# A nanobody against an ArsR family regulator

The target is an ArsR family transcriptional regulator from Bacteroidota, or possibly one domain of it. Its binding site is mostly helical, with hydrophobic patches bordered by charged side chains.

Target sequence: MNKHYASRFEEKPCLKSSSDIFRALAHPLRLRICAIIDEKNPACVQEIYDALRIEQSVASQHLRILRQANLVHTRRSGKFVYYLLDYAKLKRAEQIAGLFAGYVS

Starting nanobody, 118 residues: QVQLQESGGGLVQPGGSLRLSCAASGSGSTILLMGWYRQVPGKERELVATIFLRGGAIFADSARGRFTISRGNAKNTVYLQMNNLKPEDTAVYYCWSLSDSDGGGYTWGQGTQVTVSS

Here is the predicted structure of the unmutated complex.
Amino acid sequence: MNKHYASRFEEKPCLKSSSDIFRALAHPLRLRICAIIDEKNPACVQEIYDALRIEQSVASQHLRILRQANLVHTRRSGKFVYYLLDYAKLKRAEQIAGLFAGYVS
Amino acid sequence: QVQLQESGGGLVQPGGSLRLSCAASGSGSTILLMGWYRQVPGKERELVATIFLRGGAIFADSARGRFTISRGNAKNTVYLQMNNLKPEDTAVYYCWSLSDSDGGGYTWGQGTQVTVSS
């Protein structure tokens, strides 16, 4: 009998994607960075480190983590680089949380 | 100076629901973030859910699929709807916020007790 090779395709639910978002934002400073980007819409790195009163290198380190998690995007405008939140990713995580919440009256 | 007042906590049976509310007052500043932390005695506070000014929300794994978060029309009120509550959800729930004032810091409420017990 030939060995049956079962697929290892594991279900990748949207909840796992939301867990990655939460993990990236569990750091208080990264959450504040995202709040500044959300308010400014968009924000350059100077606006971020000035508002938070942190060094540019610290802000850049956390922005790199957020970009690697696909929570922020960059756009170049002239000589400046601007950061934007990925609202589609955040909105999808919110919708999944709301979809699983039952209505209890 | 921003001040936060929580309400809606209480005692509930497993599987039940509670709705927490938090109102911000005393602010001329924009409230950038509002959300909820919780604390079990002897443990550190943990983030439960956060909502951004322009929308979008973040949930802890323990809350995902059971809780929803929303902001009121004026953006100075946040609600946490908690469904299918479990004994491990028992904690003091703290509202928190971040305003846009210079050097803006987090502001914490006094906390509201949620107890899930049969």
């Amino acid at each position: 009998m030939n060995k049956h090779y079962a697929s290892r395709f594991e279900e990748k639910p949207c909840l796992k994607s939301s867990s990655d978002i939460f993990r990236a934002l569990a750091h208080p400073l990264r959450l504040r960075i995202c709040a500044i980007i959300d308010e400014k819409n968009p924000a350059c790195v100077q606006e971020i480190y000035d508002a938070l009163r942190i060094e540019q290198s610290v802000a850049s380190q956390h922005l790199r983590i957020l970009r690697q998690a696909n929570l922020v995007h960059t756009r170049r405008s002239g000589k400046f680089v601007y950061y934007l939140l990925d609202y589609a990713k955040l909105k999808r995580a919110e919708q999944i949380a709301g979809l699983f919440a039952g209505y209890v009256s | 100076q921003v001040q936060l007042q929580e309400s809606g906590g209480g005692l509930v049976q497993p599987g039940g629901s509670l709705r927490l509310s938090c109102a911000a007052s005393g602010s001329g500043s924009t409230i950038l973030l509002m959300g909820w932390y919780r604390q079990v005695p002897g443990k550190e506070r943990e983030l439960v859910a956060t909502i951004f000014l322009r929308g979008g929300a973040i949930f802890a794994d323990s809350a995902r699929g059971r809780f929803t978060i929303s902001r009121g029309n004026a953006k100075n009120t946040v609600y946490l709807q908690m469904n299918n509550l479990k004994p491990e959800d028992t904690a003091v729930y703290y509202c928190w916020s971040l305003s846009d004032s210079d050097g803006g810091g987090y502001t914490w409420g006094q906390g509201t007790q949620v107890t899930v017990s049969s």

Numbering runs sequentially along each chain, without an antibody scheme. Every structure here is computed, and each effect on binding is a model's judgment of the interface rather than a measurement.

At the start, the nanobody's CDR2 lies against the target's Asp38 and reaches toward Tyr87 and Glu94. CDR3 covers the target's Pro28, Leu31 and Arg32, CDR1 meets Leu31, Ala35 and Glu39, and the framework rests on Phe22. Each trial makes replacements in the nanobody and is compared with the best design so far.

## Trial 1: p.Tyr106Leu

Tyr106, in CDR3, lies against the target's Arg32 and hydrogen-bonds to its Pro28 backbone. With leucine here, predicted binding is sharply reduced, and the model cannot place the nanobody reliably. Leucine has neither the hydroxyl nor the flat ring that suits an arginine neighbour, so either loss could be responsible.

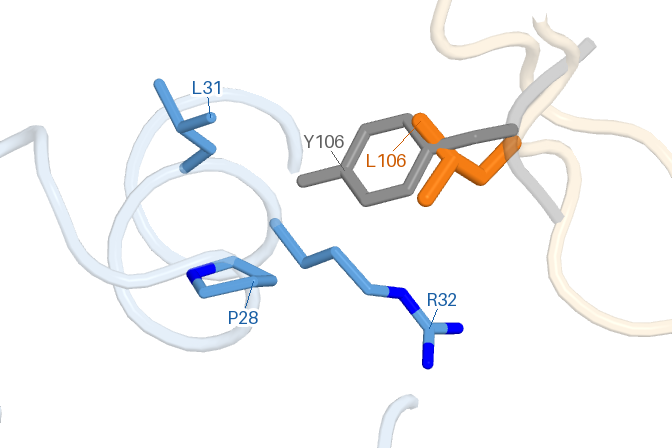
The p.Tyr106Leu replacement near Pro28, Leu31 and Arg32, with the old side chain gray, the new one orange and target residues blue. These views use one predicted model apiece and draw its polar contacts as dashes; a bond that most other predictions lack is treated as absent in the text.

## Trial 2: p.Arg54Ser and p.Gly104Gln

Arg54, in CDR2, hydrogen-bonds to the backbone of the target's Asp38 and Glu39 and leans on Asn41 and Tyr87. Its own backbone also bonds to Asp38, while that of Gly104 bonds to the target's Arg32. The variant comes out far behind in the prediction, with no dependable binding mode. Serine probably cannot span arginine's contacts, but this pair cannot separate the two effects.

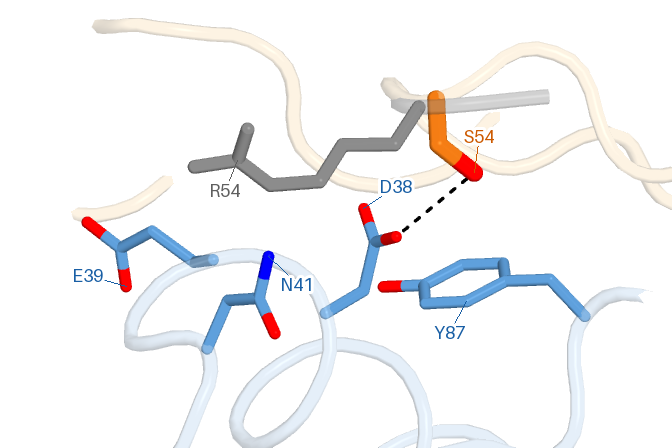
The p.Arg54Ser replacement beside the target's Asp38, Glu39, Asn41 and Tyr87.

## Trial 3: p.Gly56Glu and p.Asp100Leu

Gly56 only grazes the target's Leu90 and Glu94, and Asp100 sits near the like-charged Glu39. This design is much less likely to bind, by the model, and its placement is uncertain. Removing one possible repulsion may simply be accompanied by creating another, between Glu56 and the target's Glu94.

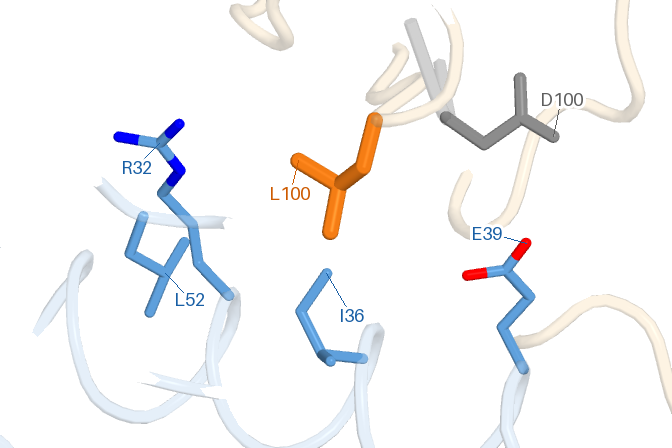
The p.Asp100Leu replacement, overlaid on the earlier pose, near the target's Arg32, Ile36, Glu39 and Leu52.

## Trial 4: p.Arg54Pro, p.Phe59Leu and p.Asp100Trp

Arg54 holds the target's Asp38 region, Phe59 rests on its Ala97, and Asp100 neighbours its Glu39. Predicted binding is greatly reduced, and no convincing complex forms. Proline is a plausible cause, lacking both a backbone NH and arginine's side-chain donors, though the other replacements may contribute.

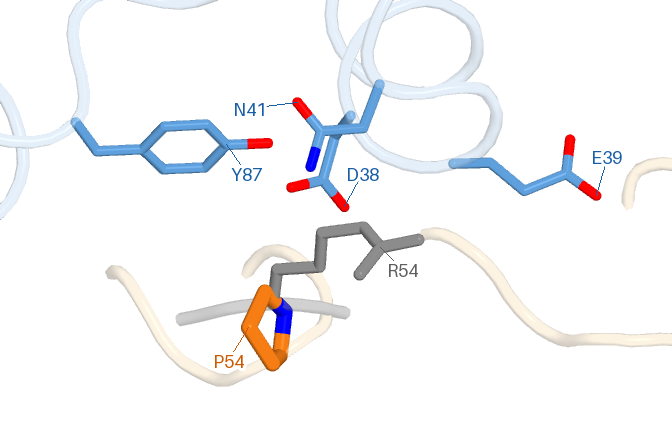
The p.Arg54Pro replacement, overlaid on the earlier pose, with the target's Asp38, Glu39, Asn41 and Tyr87.

## Trial 5: p.Ala57Thr, p.Asp102Asn and p.Gly104Gln

Ala57 touches the target's Glu94, Asp102 brushes its Arg53, and Gly104 makes the backbone bond to its Arg32. The three together come out behind in the prediction. Thr57 hydrogen-bonds to Glu94, but Asn102 and Gln104 find no stable partners. The nanobody shifts, and CDR2 loses contacts with the target's Tyr87, Leu90 and Ala97, which may outweigh the new bond.

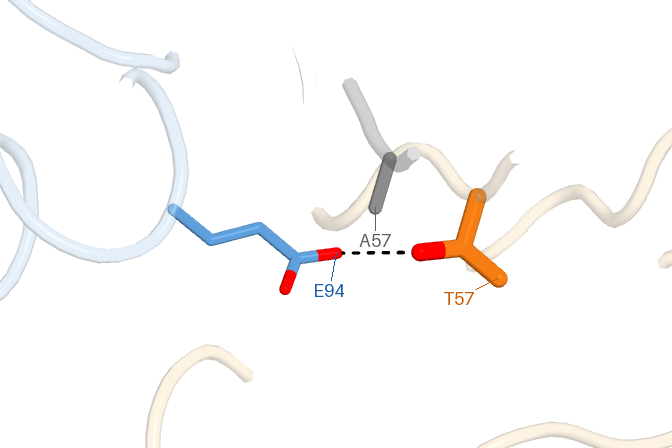
The p.Ala57Thr replacement next to the target's Glu94.

## Trial 6: p.Arg54Ser

Here only Arg54 changes, the residue bridging the target's Asp38, Glu39, Asn41 and Tyr87. By the model, the nanobody is far less likely to bind, and it has no well-defined position. This replacement alone is enough to account for trial 2. A long, positive hydrogen-bond donor seems to suit this acidic edge in a way serine cannot.

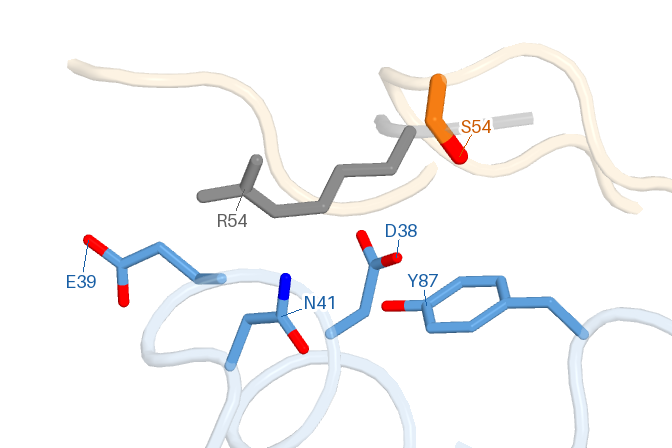
The p.Arg54Ser replacement, overlaid on the earlier pose, among the target's Asp38, Glu39, Asn41 and Tyr87.

## Trial 7: p.Phe52Tyr and p.Leu53Ile

Phe52 nestles among the target's Cys34, Ala35, Asp38, Leu85 and Leu90, and the Leu53 backbone bonds to Asp38. Conservative as the replacements look, predicted binding is heavily reduced and the docking becomes unreliable. A hydroxyl may be hard to bury in this largely nonpolar pocket, although isoleucine's part is unresolved.

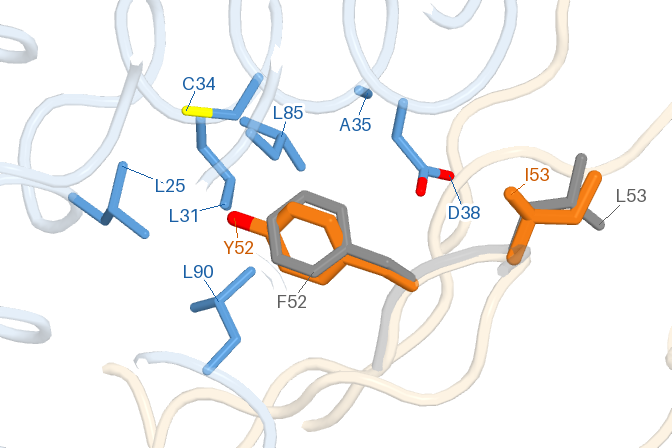
The p.Phe52Tyr and p.Leu53Ile replacements, overlaid on the earlier pose, near the target's Leu31, Cys34, Ala35, Asp38 and Leu90.

## Trial 8: p.Gly56Ala and p.Gly105Tyr

Gly56 skims the target's Leu90 and Glu94, while Gly105 has no regular partner. Predicted binding is essentially unchanged, so the starting sequence remains the best design so far. Ala56 meets the target's Tyr87 and Leu90, and Tyr105 just reaches its Arg32. Phe52 and Arg54 give up their contacts with Leu90 and Tyr87, so gains and losses may cancel.

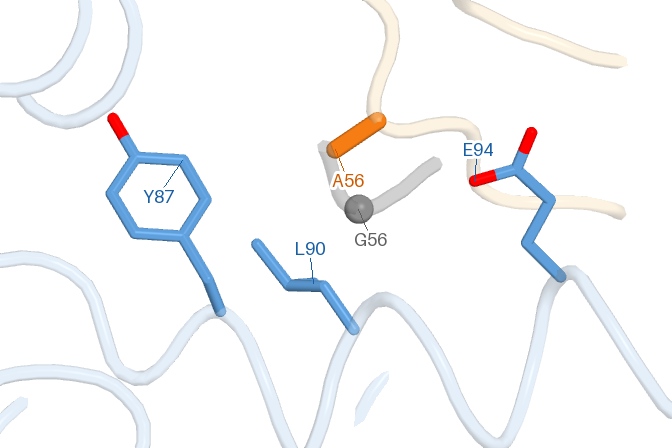
The p.Gly56Ala replacement facing the target's Tyr87, Leu90 and Glu94.

## Trial 9: p.Leu98Tyr and p.Gly103Leu

In CDR3, Leu98 contacts the target's Arg32, and Gly103 lightly touches its Arg32, Ala51 and Arg53. This pair comes out ahead in the prediction, and both replacements are carried forward. Tyr98 covers Ala35 as well as Arg32, whereas Leu103 has no consistent contact. The framework gains contacts with the target's Ala97, and Gly104 loses its bond to Arg32. The broader ring is an appealing explanation, but it is not isolated.

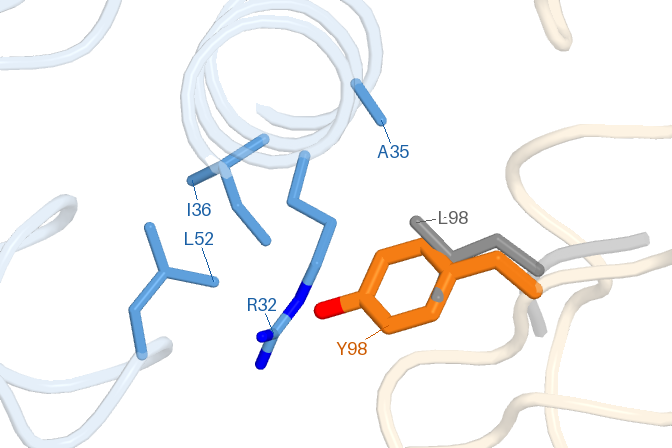
The p.Leu98Tyr replacement with the target's Arg32, Ala35, Ile36 and Leu52.

## Trial 10: p.Gly55Leu and p.Asp100Glu

Gly55 makes glancing contact with the target's Tyr87, and Asp100 is still close to its Glu39. The variant falls far behind in the prediction, with no trustworthy pose. The CDR2 turn may need glycine's flexibility, or the longer acid may approach Glu39 too closely.

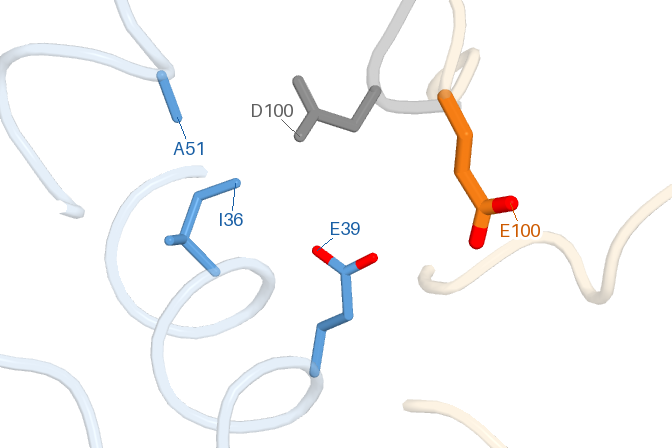
The p.Asp100Glu replacement, overlaid on the earlier pose, near the target's Ile36, Glu39 and Ala51.

## Trial 11: p.Leu53Ser, p.Tyr98Leu and p.Ser99Thr

Leu53 bonds through its backbone to the target's Asp38, Tyr98 covers its Arg32 and Ala35, and Ser99 has no lasting contact. Predicted binding is reduced. Ser53 adds a side-chain bond to Asp38, and Thr99 remains unengaged. Leu98 no longer reaches Ala35, and Phe52 loses the target's Leu31 and Ala35. Thinner hydrophobic coverage may be the cost, though no single replacement can be blamed.

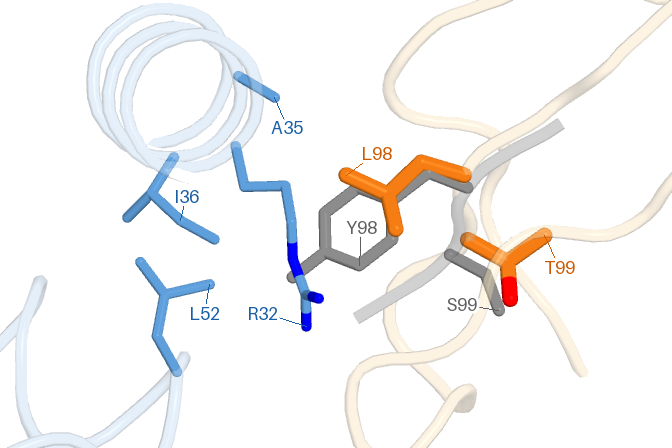
The p.Tyr98Leu and p.Ser99Thr replacements near the target's Arg32, Ala35, Ile36 and Leu52.

## Trial 12: p.Leu53Thr

Leu53's contact is its backbone bond to the target's Asp38. Threonine leaves predicted binding about the same and is not kept. The bond survives, as a main-chain interaction can, which probably explains the tolerance. Nearby, Phe52 trades the target's Ala35 for Leu85, and Arg54 loses its backbone bond to Asp38.

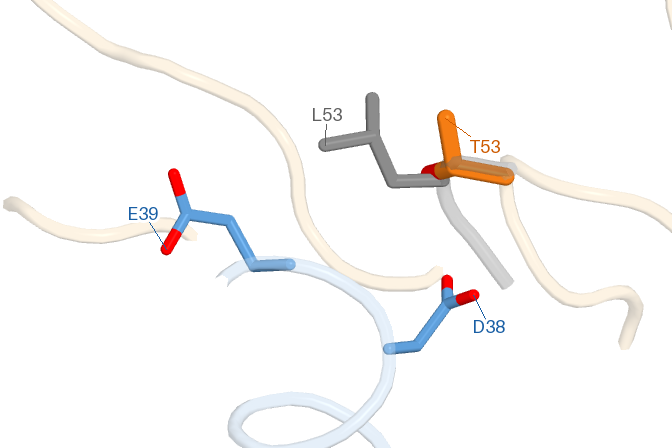
The p.Leu53Thr replacement beside the target's Asp38 and Glu39.

## Trial 13: p.Gly56Ile

Gly56 has only marginal contact with the target's Leu90 and Glu94. With isoleucine, the nanobody is more likely to bind, by the model, and this becomes the best design so far. Ile56 fits against the target's Tyr87, Leu90 and Lys91, and Leu53 picks up Glu39, although Phe52 releases Leu90. A branched hydrocarbon presumably fills this surface more fully than glycine or the alanine of trial 8.

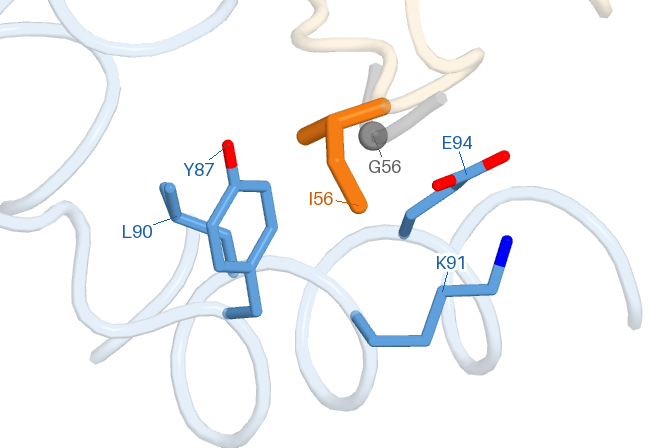
The p.Gly56Ile replacement with the target's Tyr87, Leu90, Lys91 and Glu94.

## Trial 14: p.Leu53Gln

Leu53 now lies against the target's Glu39 as well as bonding to its Asp38. The glutamine variant comes out behind in the prediction. It keeps the backbone bond but loses the Glu39 contact. That may be the reason, since threonine was tolerated in a design where leucine did not yet make this contact.

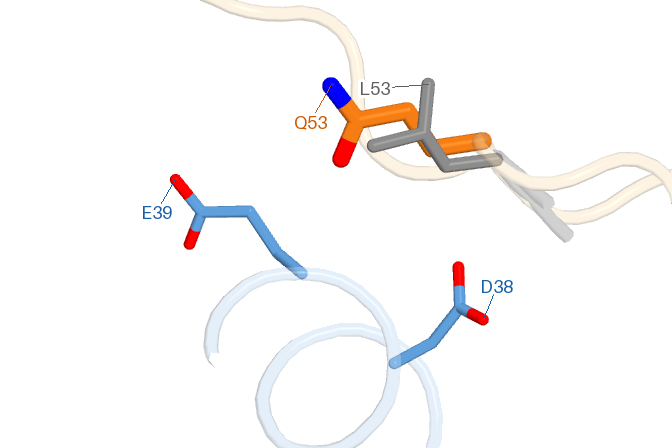
The p.Leu53Gln replacement beside the target's Asp38 and Glu39.

## Trial 15: p.Tyr106Phe

In the best design so far, Tyr106 both rests on and hydrogen-bonds to the target's Arg32. Predicted binding is effectively unchanged with phenylalanine, and tyrosine stays. Phe106 contacts the target's Pro28, Leu31 and Arg32 without a hydrogen bond. Read alongside trial 1, this suggests that the ring matters more than the hydroxyl.

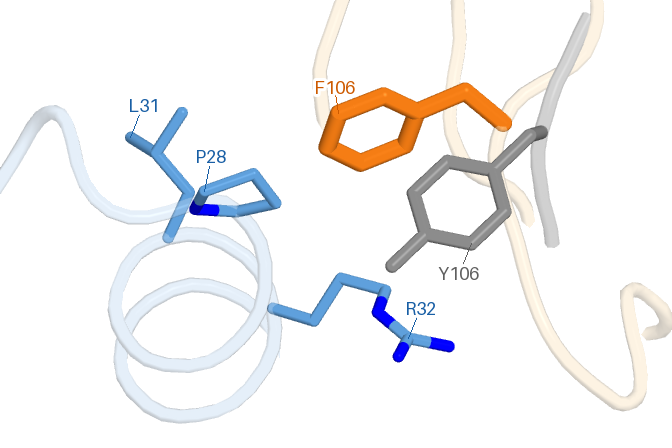
The p.Tyr106Phe replacement against the target's Pro28, Leu31 and Arg32.

## Trial 16: p.Arg54Ser and p.Gly55Trp

Arg54 still bonds to the target's Asp38 and Glu39, and Gly55 just brushes its Glu94. The model finds this design far less likely to bind and cannot settle on an arrangement. Losing arginine is probably sufficient, as in trial 6, so little can be concluded about tryptophan.

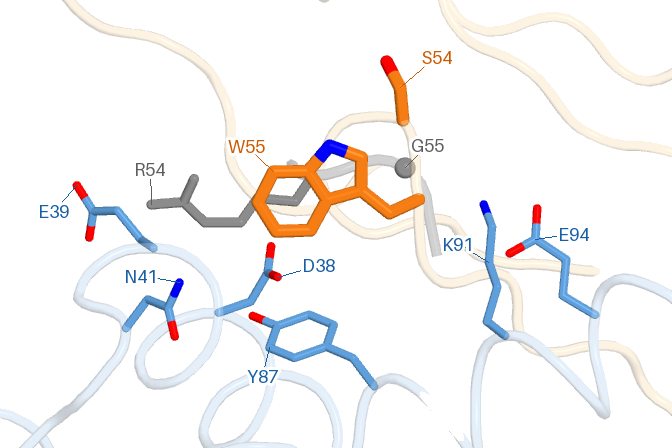
The p.Arg54Ser and p.Gly55Trp replacements, overlaid on the earlier pose, with the target's Asp38, Glu39, Asn41, Tyr87, Lys91 and Glu94.

## Trial 17: p.Arg54Thr, p.Phe59Ser and p.Tyr106His

Arg54 engages the target's Asp38 and Glu39, Phe59 now grazes its Phe22, and Tyr106 holds its Arg32. Predicted binding is severely reduced, leaving the complex poorly defined. Threonine presumably shares serine's short reach, but the two aromatic replacements could add to the loss.

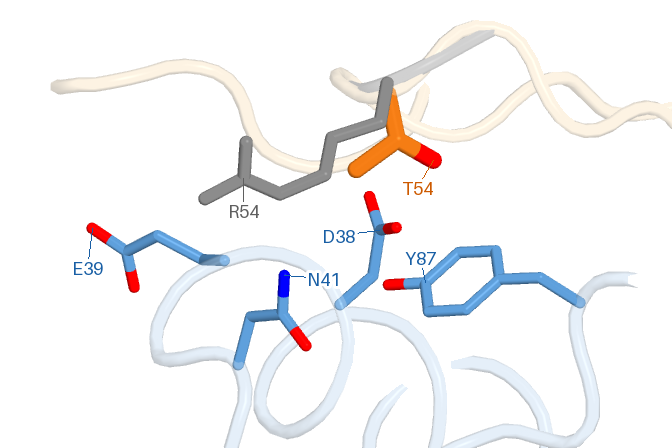
The p.Arg54Thr replacement, overlaid on the earlier pose, near the target's Asp38, Glu39, Asn41 and Tyr87.

## Trial 18: p.Ala57Thr, p.Tyr98Phe and p.Gly104Gln

Ala57 is in faint contact with the target's Glu94. Tyr98 currently rests only on its Arg32, which Gly104 skims. Predicted binding is improved, and all three replacements are kept. Thr57 hydrogen-bonds to Glu94, and Phe98 covers Arg32 and Ala35. Gln104 bonds through its backbone to Arg32, donates a side-chain bond to the target's Ala51 backbone and lies along its Arg53.

Thr57 and Gln104 also appeared in trial 5, where glutamine found no partner. The different surrounding residues probably matter, and the credit belongs to the combination.

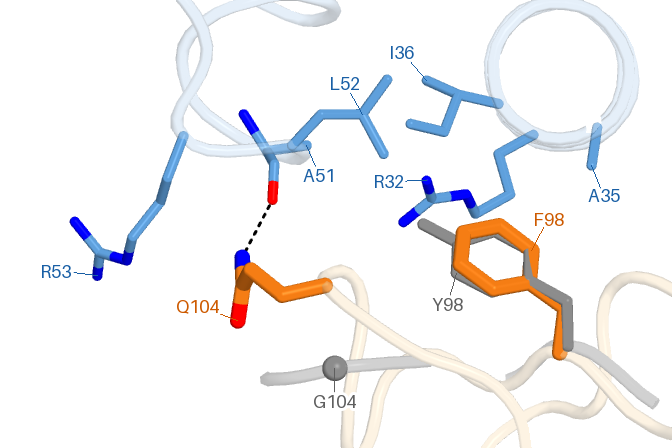
The p.Tyr98Phe and p.Gly104Gln replacements with the target's Arg32, Ala35, Ile36, Ala51, Leu52 and Arg53.

## The resulting design

The design from trial 18 is the best overall. It carries p.Gly56Ile, p.Ala57Thr, p.Leu98Phe, p.Gly103Leu and p.Gly104Gln, has a confidently modelled interface, and comes out far ahead of the start in the prediction.

Final sequence: QVQLQESGGGLVQPGGSLRLSCAASGSGSTILLMGWYRQVPGKERELVATIFLRGITIFADSARGRFTISRGNAKNTVYLQMNNLKPEDTAVYYCWSFSDSDLQGYTWGQGTQVTVSS

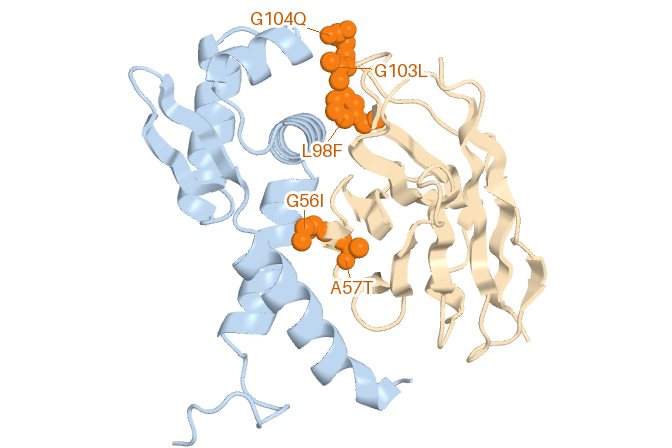
The whole final complex, with the target pale blue, the nanobody pale orange and side chains that differ from the start as orange spheres.

## What this target wants from a binder

The predictions favor a CDR2 anchored at the target's Asp38, with arginine at binder position 54 and backbone bonds from positions 53 and 54. Beside these, they favor Phe52 over the target's Leu31, Cys34 and Ala35, and a branched hydrophobic residue at 56 against its Tyr87, Leu90 and Lys91. Of the retained replacements, only Ile56 shows a predicted gain on its own.

In CDR3, the predictions favor aromatic rings around the target's Arg32, with tyrosine or phenylalanine at 106 and, less certainly, at 98. Thr57 and Gln104 supply useful-looking hydrogen bonds at the edges, but depend on context. The unaltered Leu33 and Trp96 cover the target's Leu31, and Leu47 and Ala60 cover its Phe22.

The predictions argue against a short side chain at binder position 54, leucine at 106, and glutamine at 53. Replacements at Phe52, Gly55, Phe59 and Asp100 appear only in combinations that fare very poorly, so they warrant caution without being individually ruled out.